Designing an antibody Fv against ATP--cob(I)alamin adenosyltransferase

This site on ATP--cob(I)alamin adenosyltransferase from Pseudomonadota posed a mixed chemical problem. Hydrophobic side chains lay among acidic, basic and polar ones, many on loops, so an antibody had to cover the greasy surface without stranding charged groups away from water. The structures and binding effects described here were all computed, and none was measured.

Target sequence: MPALNPNDFALHDIQLFPVCVFRAEHATPGYAPRWEGEIDTLMRHGEPFVIVYVELDTDESHDDRKHRAVWLKQNKEALGAVCKALVSVEPDPDRRAEVAAQGEVAVKAFGIPHHAVASFGQAVSLAARLTRQPSGNDARQAGQQA

Starting antibody: VH: QVQLQESGPGLVKPSETLSLTCTVSGFIDDKYHWHWVRQAPGKGLEWLGVILANEETKYNTPFTSRLTISVDTSKNQFSLKLSSVTAADTAVYYCARSFLSSSLHWGQGTLVTVSS VL: EIVLTQSPDFQSVTPKEKVTITCRASQSVIEFVHWYQQKPDQSPKLLIKHASTLESGIPSRFSGSGSGTDFTLTINSLEAEDAATYYCQQNNQFPLTFGQGTKLEIK

The predicted pose of the binder on its target:
Amino acid sequence: MPALNPNDFALHDIQLFPVCVFRAEHATPGYAPRWEGEIDTLMRHGEPFVIVYVELDTDESHDDRKHRAVWLKQNKEALGAVCKALVSVEPDPDRRAEVAAQGEVAVKAFGIPHHAVASFGQAVSLAARLTRQPSGNDARQAGQQA
Amino acid sequence: QVQLQESGPGLVKPSETLSLTCTVSGFIDDKYHWHWVRQAPGKGLEWLGVILANEETKYNTPFTSRLTISVDTSKNQFSLKLSSVTAADTAVYYCARSFLSSSLHWGQGTLVTVSS
Amino acid sequence: EIVLTQSPDFQSVTPKEKVTITCRASQSVIEFVHWYQQKPDQSPKLLIKHASTLESGIPSRFSGSGSGTDFTLTINSLEAEDAATYYCQQNNQFPLTFGQGTKLEIK
Repeated sequence: MPALNPNDFALHDIQLFPVCVFRAEHATPGYAPRWEGEIDTLMRHGEPFVIVYVELDTDESHDDRKHRAVWLKQNKEALGAVCKALVSVEPDPDRRAEVAAQGEVAVKAFGIPHHAVASFGQAVSLAARLTRQPSGNDARQAGQQA
Repeated sequence: QVQLQESGPGLVKPSETLSLTCTVSGFIDDKYHWHWVRQAPGKGLEWLGVILANEETKYNTPFTSRLTISVDTSKNQFSLKLSSVTAADTAVYYCARSFLSSSLHWGQGTLVTVSS
Repeated sequence: EIVLTQSPDFQSVTPKEKVTITCRASQSVIEFVHWYQQKPDQSPKLLIKHASTLESGIPSRFSGSGSGTDFTLTINSLEAEDAATYYCQQNNQFPLTFGQGTKLEIK
């Protein structure tokens, strides 16, 4: 299987693979095709991973949101085979609850579990658990916390 | 603002182990990588290694057999041990941190001289 | 390992002049180049991160540009206090590497 090359990843920090950290400051309007290409590279690599968002600012352009939504629907099954979760790190409890609720909408639309956690260390620990051989029920239930 | 301060012996004998500690003025946060860099007198900067946020270590190739980087979160410290030193290891040693894989923010530096 | 080559090694400059320092990577580092200033007997200080983003508190006369393999640090109107050694650094891949440094002196 193809090895991961850091030069293929401008929008994701893969240094801690299988923890893949989204670089929000690099995601300028028009970023969706690059994002999709990087996720495709992770899927072709074939090892389980999670995508982590650290205190994400959320103002994505309409065009990028639409572009990614179409791509996610088209790639739902392939992505779900290797992407075990989307994990949001939000230290503030009110923000964390808000992000968890937003994540449930994405879970229903695209079938990838979402978790909201209080610290990066929690995200790393969760990623370790989810990228082993977990039961499918555990992954589904974890994606529905509020 | 977080400050990094190196400490340890300024003089180490050849063949012995150089041991340094970096004290962090805040909590060692779990989203930072913690680095050691050195600078021989009159020379450029040389990256030695890092302990990552997940406590995995990466060492620069020349140092893989001699270097150990570790963290003690209860003391807000991370450490460097470099074994079997020679005069070539004389340098100012800096600790530094990065927010994950971003730019470095540096400590004050400490001179270590390797001499009989 | 990614080699960073800076140019020039030395430059003697007059206050108010525009100064340009280049950094060339042996292979693409996308935009993961950072610039540091080091004055005698001091630790390095971050000036520019991710090729072009000015660090908070750094004077606006400093700017950075480039992507891929070719990067530039510019000082648009040199001040006497800018006499220092300047380093580029990449963190696209381990090991992290630095350029050899560019020393600026005031005439």

Numbering runs sequentially along each chain; antibody residues are marked heavy or light, and all others are the target's. Initially, the heavy chain covered L16, V21 and F120 and hydrogen-bonded to D13, while the light chain met P6, N7, A10, Q15, R23 and H26.

The first candidate, heavy S101Q in CDR-H3, made predicted binding far weaker. The serine had hydrogen-bonded to D13 through both backbone and side chain. Glutamine gave no reliable placement on the target, so its contacts could not be read.

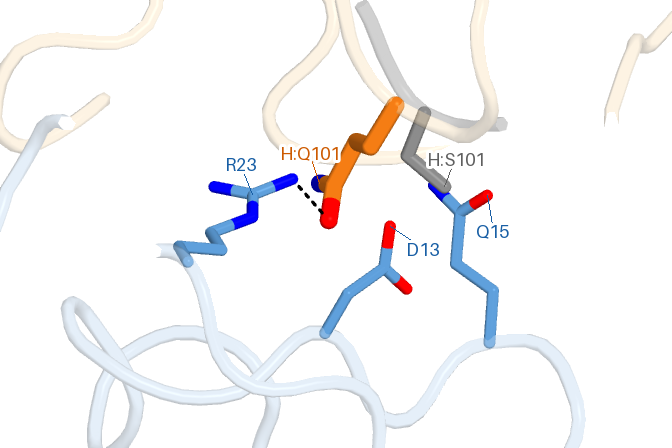
Heavy S101Q beside D13, Q15 and R23, with the old side chain gray, the new one orange and target residues blue. Each close-up shows one of several predicted models, with close polar atoms joined by dashes; the text follows the consensus of the predictions, so the two can differ.

Heavy S101R strengthened predicted binding and became the working design. Arginine kept the backbone hydrogen bond to D13, formed a salt bridge with it, lay against Q15 and hydrogen-bonded to the backbones of P6, F9 and H12. A guanidinium group can serve several acceptors at once, which probably suited this acidic loop. Nearby, heavy H33 gained a hydrogen bond to Q15, heavy F99 replaced light F32 against R23, and heavy L100 traded contact with F120 for D13.

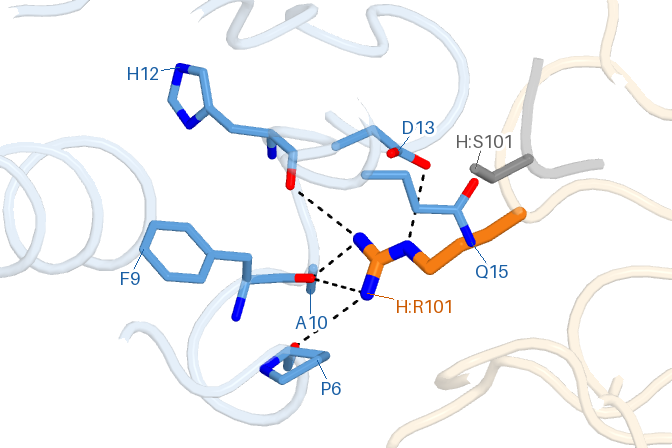
Heavy S101R with P6, F9, H12, D13 and Q15.

Pairing heavy F99M with light H50T left predicted binding much weaker. The CDR-H3 phenylalanine had rested against R23 and V54, and the CDR-L2 histidine had touched and hydrogen-bonded to H26. Losing either ring could have mattered, but the mutations came together and the resulting pose was uncertain.

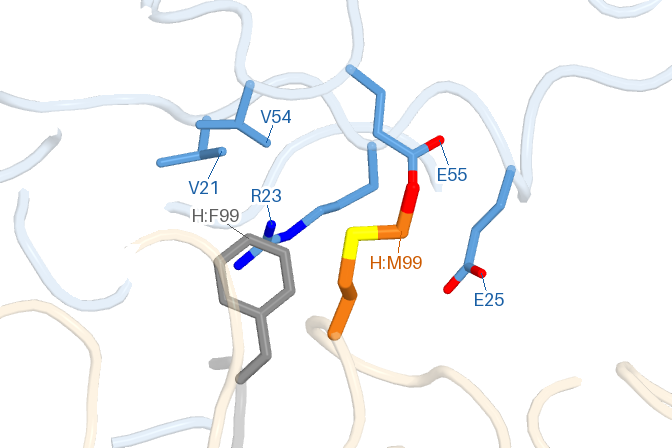
Heavy F99M near V21, R23, E25 and V54.

Heavy F99D alone also weakened predicted binding greatly. Aspartate might in principle have paired with R23, but no dependable complex emerged. A short carboxylate was presumably a poor substitute for a ring covering both R23 and V54.

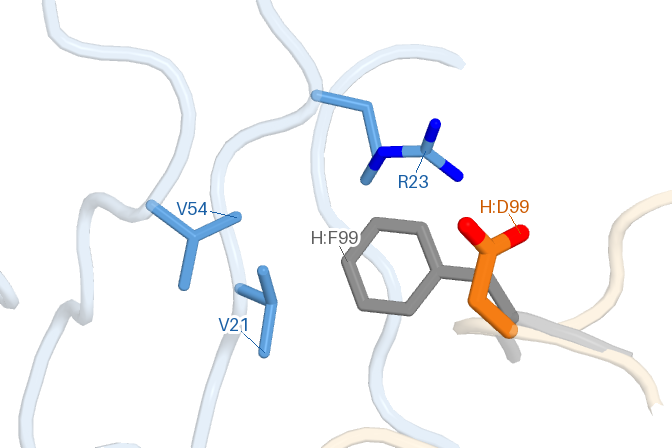
Heavy F99D laid onto the earlier design's pose, with V21, R23 and V54.

With heavy S98N, predicted binding was stronger, and the mutation was carried forward. Neither residue at this CDR-H3 position made a lasting target contact. Elsewhere, heavy D30 gained a hydrogen bond to S119 while light H50 lost its bond to H26. An effect on loop shape was possible, but the contacts did not explain the gain.

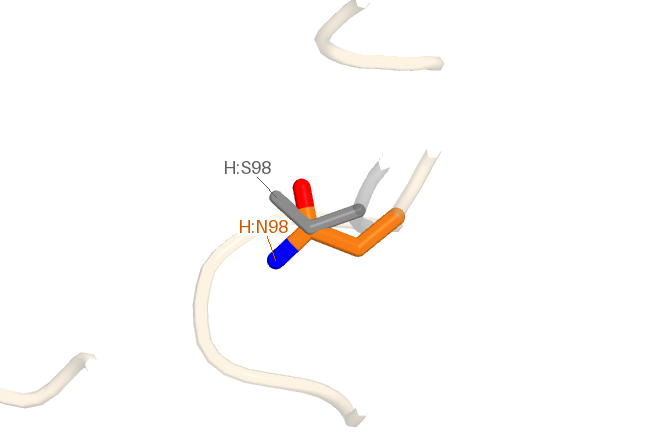
Heavy S98N, with no target residue close enough to draw.

Heavy A53S in CDR-H2 gave weaker predicted binding. Alanine had sat against F120, whereas serine only grazed F120 and L16. Although heavy F99 picked up contact with F120, a hydroxyl probably suited this hydrophobic patch less well than a plain methyl group.

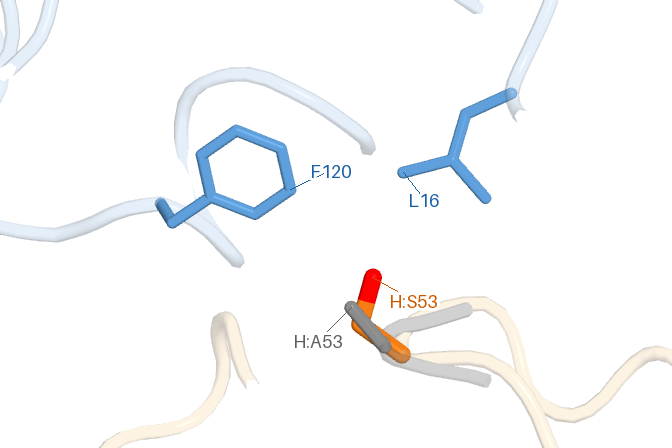
Heavy A53S beside L16 and F120.

Predicted binding became far weaker with the reversion heavy R101S. Serine found hydrogen bonds to D13, Q15 and R23, but gave up the D13 salt bridge and the bonds to the F9 and H12 backbones. Heavy F99 also left R23, and light N92 lost its bond to N7. The new polar contacts apparently could not replace arginine's network.

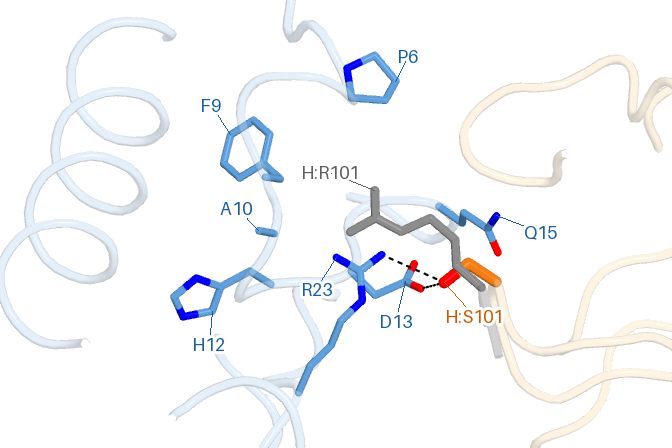
Heavy R101S with F9, H12, D13, Q15 and R23.

Heavy R101K was likewise predicted to bind much more weakly. Lysine retained the backbone bond to D13 and lay against D13 and Q15, yet made neither the salt bridge nor the bonds to F9 and H12. Positive charge alone thus seemed insufficient without arginine's flat array of donors.

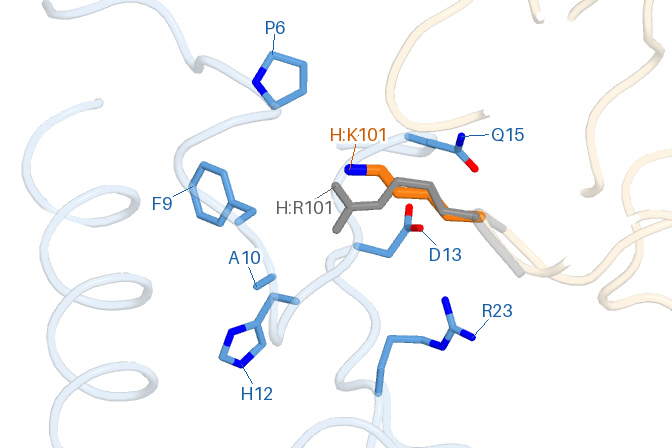
Heavy R101K among F9, H12, D13 and Q15.

The next candidate, heavy L100I in CDR-H3, sharply weakened predicted binding. Isoleucine kept leucine's contacts with D13, L16 and V21, adding one with Q15 and a backbone hydrogen bond to R23. Those contacts did not account for the loss, though branching nearer the backbone may have strained the loop.

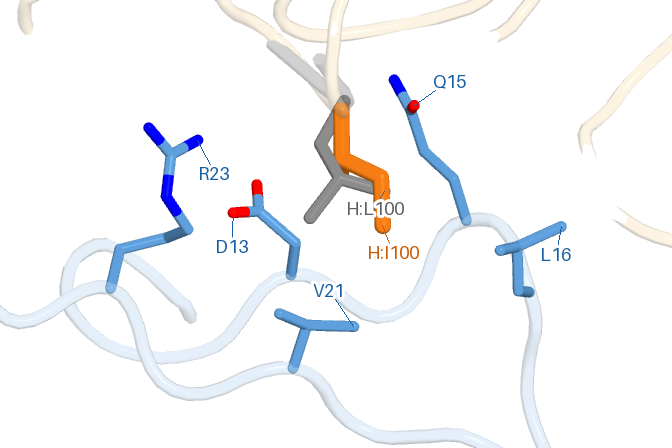
Heavy L100I with D13, Q15, L16, V21 and R23.

Together, heavy R101Q and light E31F produced far weaker predicted binding. The arginine had engaged F9, H12 and D13, while the CDR-L1 glutamate had only brushed A10 and R34. The new complex could not be placed reliably. Earlier results made arginine's loss the likelier cause, but the light mutation was never isolated.

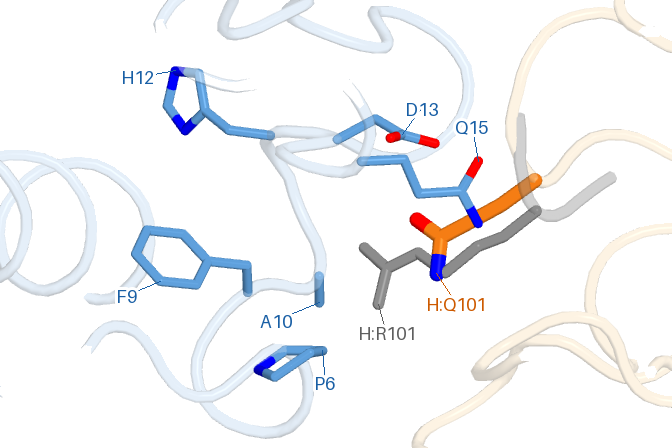
Heavy R101Q near F9, H12, D13 and Q15.

For heavy N54V in CDR-H2, predicted binding was weaker. Valine preserved the L16 contact and reached V124, but heavy D30 lost its hydrogen bond to S119. The extra hydrophobic contact perhaps failed to repay a disturbance of this polar edge.

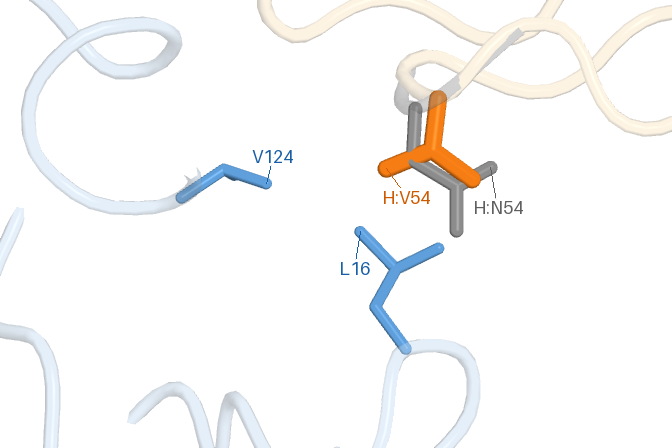
Heavy N54V beside L16 and V124.

Heavy K31V in CDR-H1 weakened predicted binding by a large margin. Both side chains touched F120, and again the bond from heavy D30 to S119 disappeared. Lysine's length or charge may have mattered, although the contacts did not explain so large a drop.

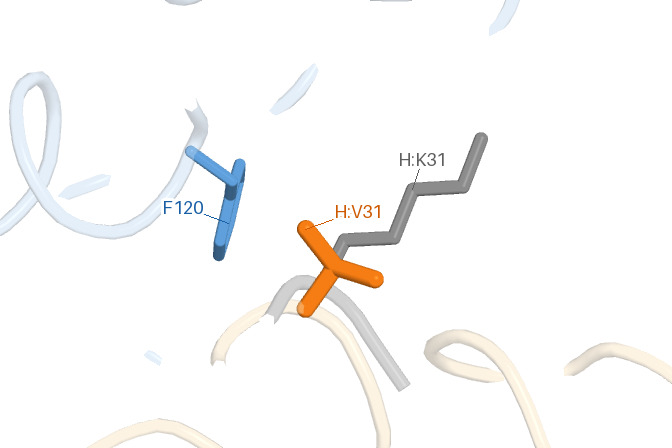
Heavy K31V next to F120.

Much weaker predicted binding followed heavy R101T. Like serine, threonine hydrogen-bonded to D13 and R23, and heavy F99 lost contact with R23. The salt bridge and the bonds to F9 and H12 were gone, again suggesting that a short hydroxyl side chain could not do arginine's job.

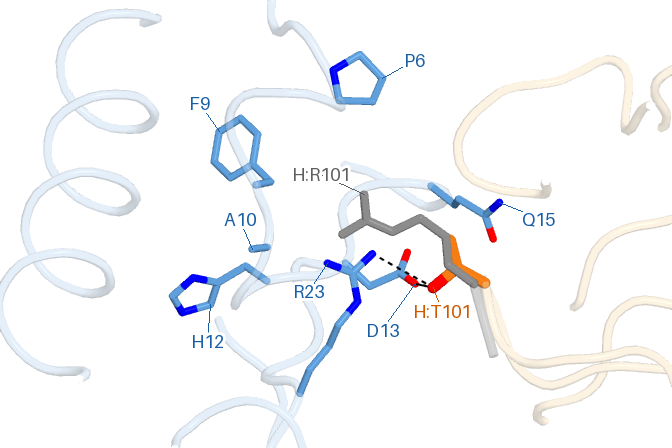
Heavy R101T with F9, H12, D13, Q15 and R23.

Heavy K31R combined with heavy S102D made predicted binding stronger, and both entered the working design. Arginine kept lysine's contact with F120. In CDR-H3, aspartate replaced a serine that had no stable partner and formed a salt bridge with R23, despite lying near the like-charged E25. Heavy F99 also gained contact with F120. The salt bridge was a plausible contributor, but neither mutation was tried alone.

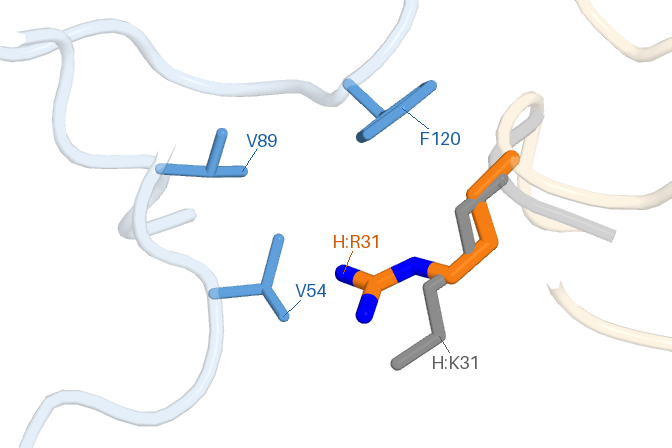
Heavy K31R with V54, V89 and F120.

Predicted binding was far weaker when heavy L52E accompanied heavy D102E. The CDR-H2 leucine had covered L16 and the aspartate had paired with R23; the new candidate had no trustworthy pose. Charge beside L16 could have been costly, as could a longer acid near E25, and the two effects could not be separated.

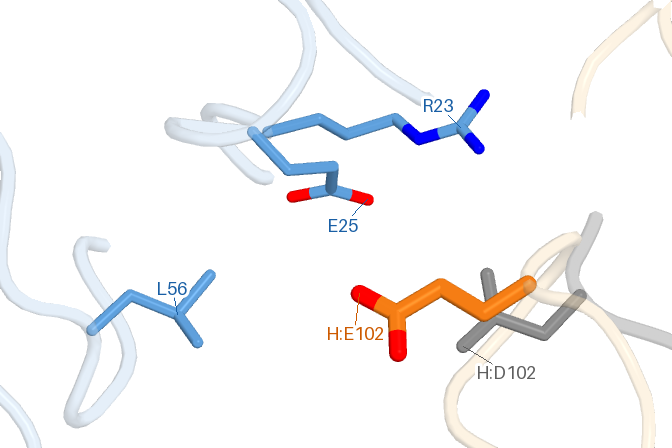
Heavy D102E near R23, E25 and L56.

Heavy L100K greatly weakened predicted binding. Leucine had fitted against D13, L16 and V21, whereas the lysine variant's position remained uncertain. Burying a charge beside two hydrophobic residues probably cost more than any attraction to D13 could return.

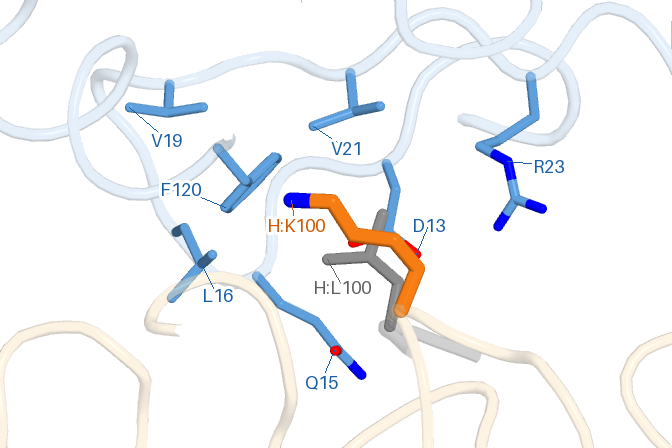
Heavy L100K laid onto the earlier design's pose, with D13, L16, V19, V21 and R23.

The best design overall carried heavy K31R, S98N, S101R and S102D, with the light chain unchanged. Its predicted binding was far stronger than the starting antibody's, and its interface was modelled with confidence.

Final antibody: VH: QVQLQESGPGLVKPSETLSLTCTVSGFIDDRYHWHWVRQAPGKGLEWLGVILANEETKYNTPFTSRLTISVDTSKNQFSLKLSSVTAADTAVYYCARNFLRDSLHWGQGTLVTVSS VL: EIVLTQSPDFQSVTPKEKVTITCRASQSVIEFVHWYQQKPDQSPKLLIKHASTLESGIPSRFSGSGSGTDFTLTINSLEAEDAATYYCQQNNQFPLTFGQGTKLEIK

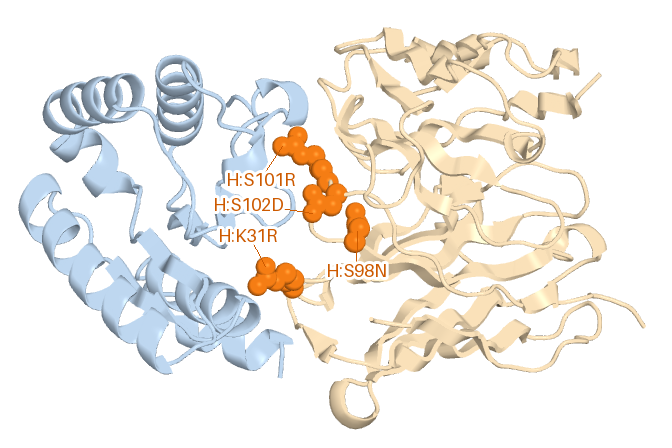
The final complex, with the target pale blue, the antibody pale orange and the mutated side chains as orange spheres.

For this target, the predictions favored an interface centered on CDR-H3. The clearest preference was arginine at heavy 101, pairing with D13 and bonding to the F9 and H12 backbones. Beside it, they favored leucine at heavy 100 against L16 and V21, phenylalanine at heavy 99 against R23, V54 and F120, and asparagine at heavy 98 despite its lack of steady contact. Aspartate at heavy 102, facing R23, and arginine at heavy 31, against F120, were favored as a pair. Heavy A53 and N54 were better kept, while heavy D30, H33 and L52 and the light chain supplied the surrounding contacts.

The predictions argued against lysine, glutamine or short hydroxyl side chains at heavy 101, aspartate at heavy 99, lysine or isoleucine at heavy 100, serine at heavy 53, and valine at heavy 31 or 54. Overall, they favored nonpolar side chains on the hydrophobic patch, and charged ones where their shape let them reach a partner.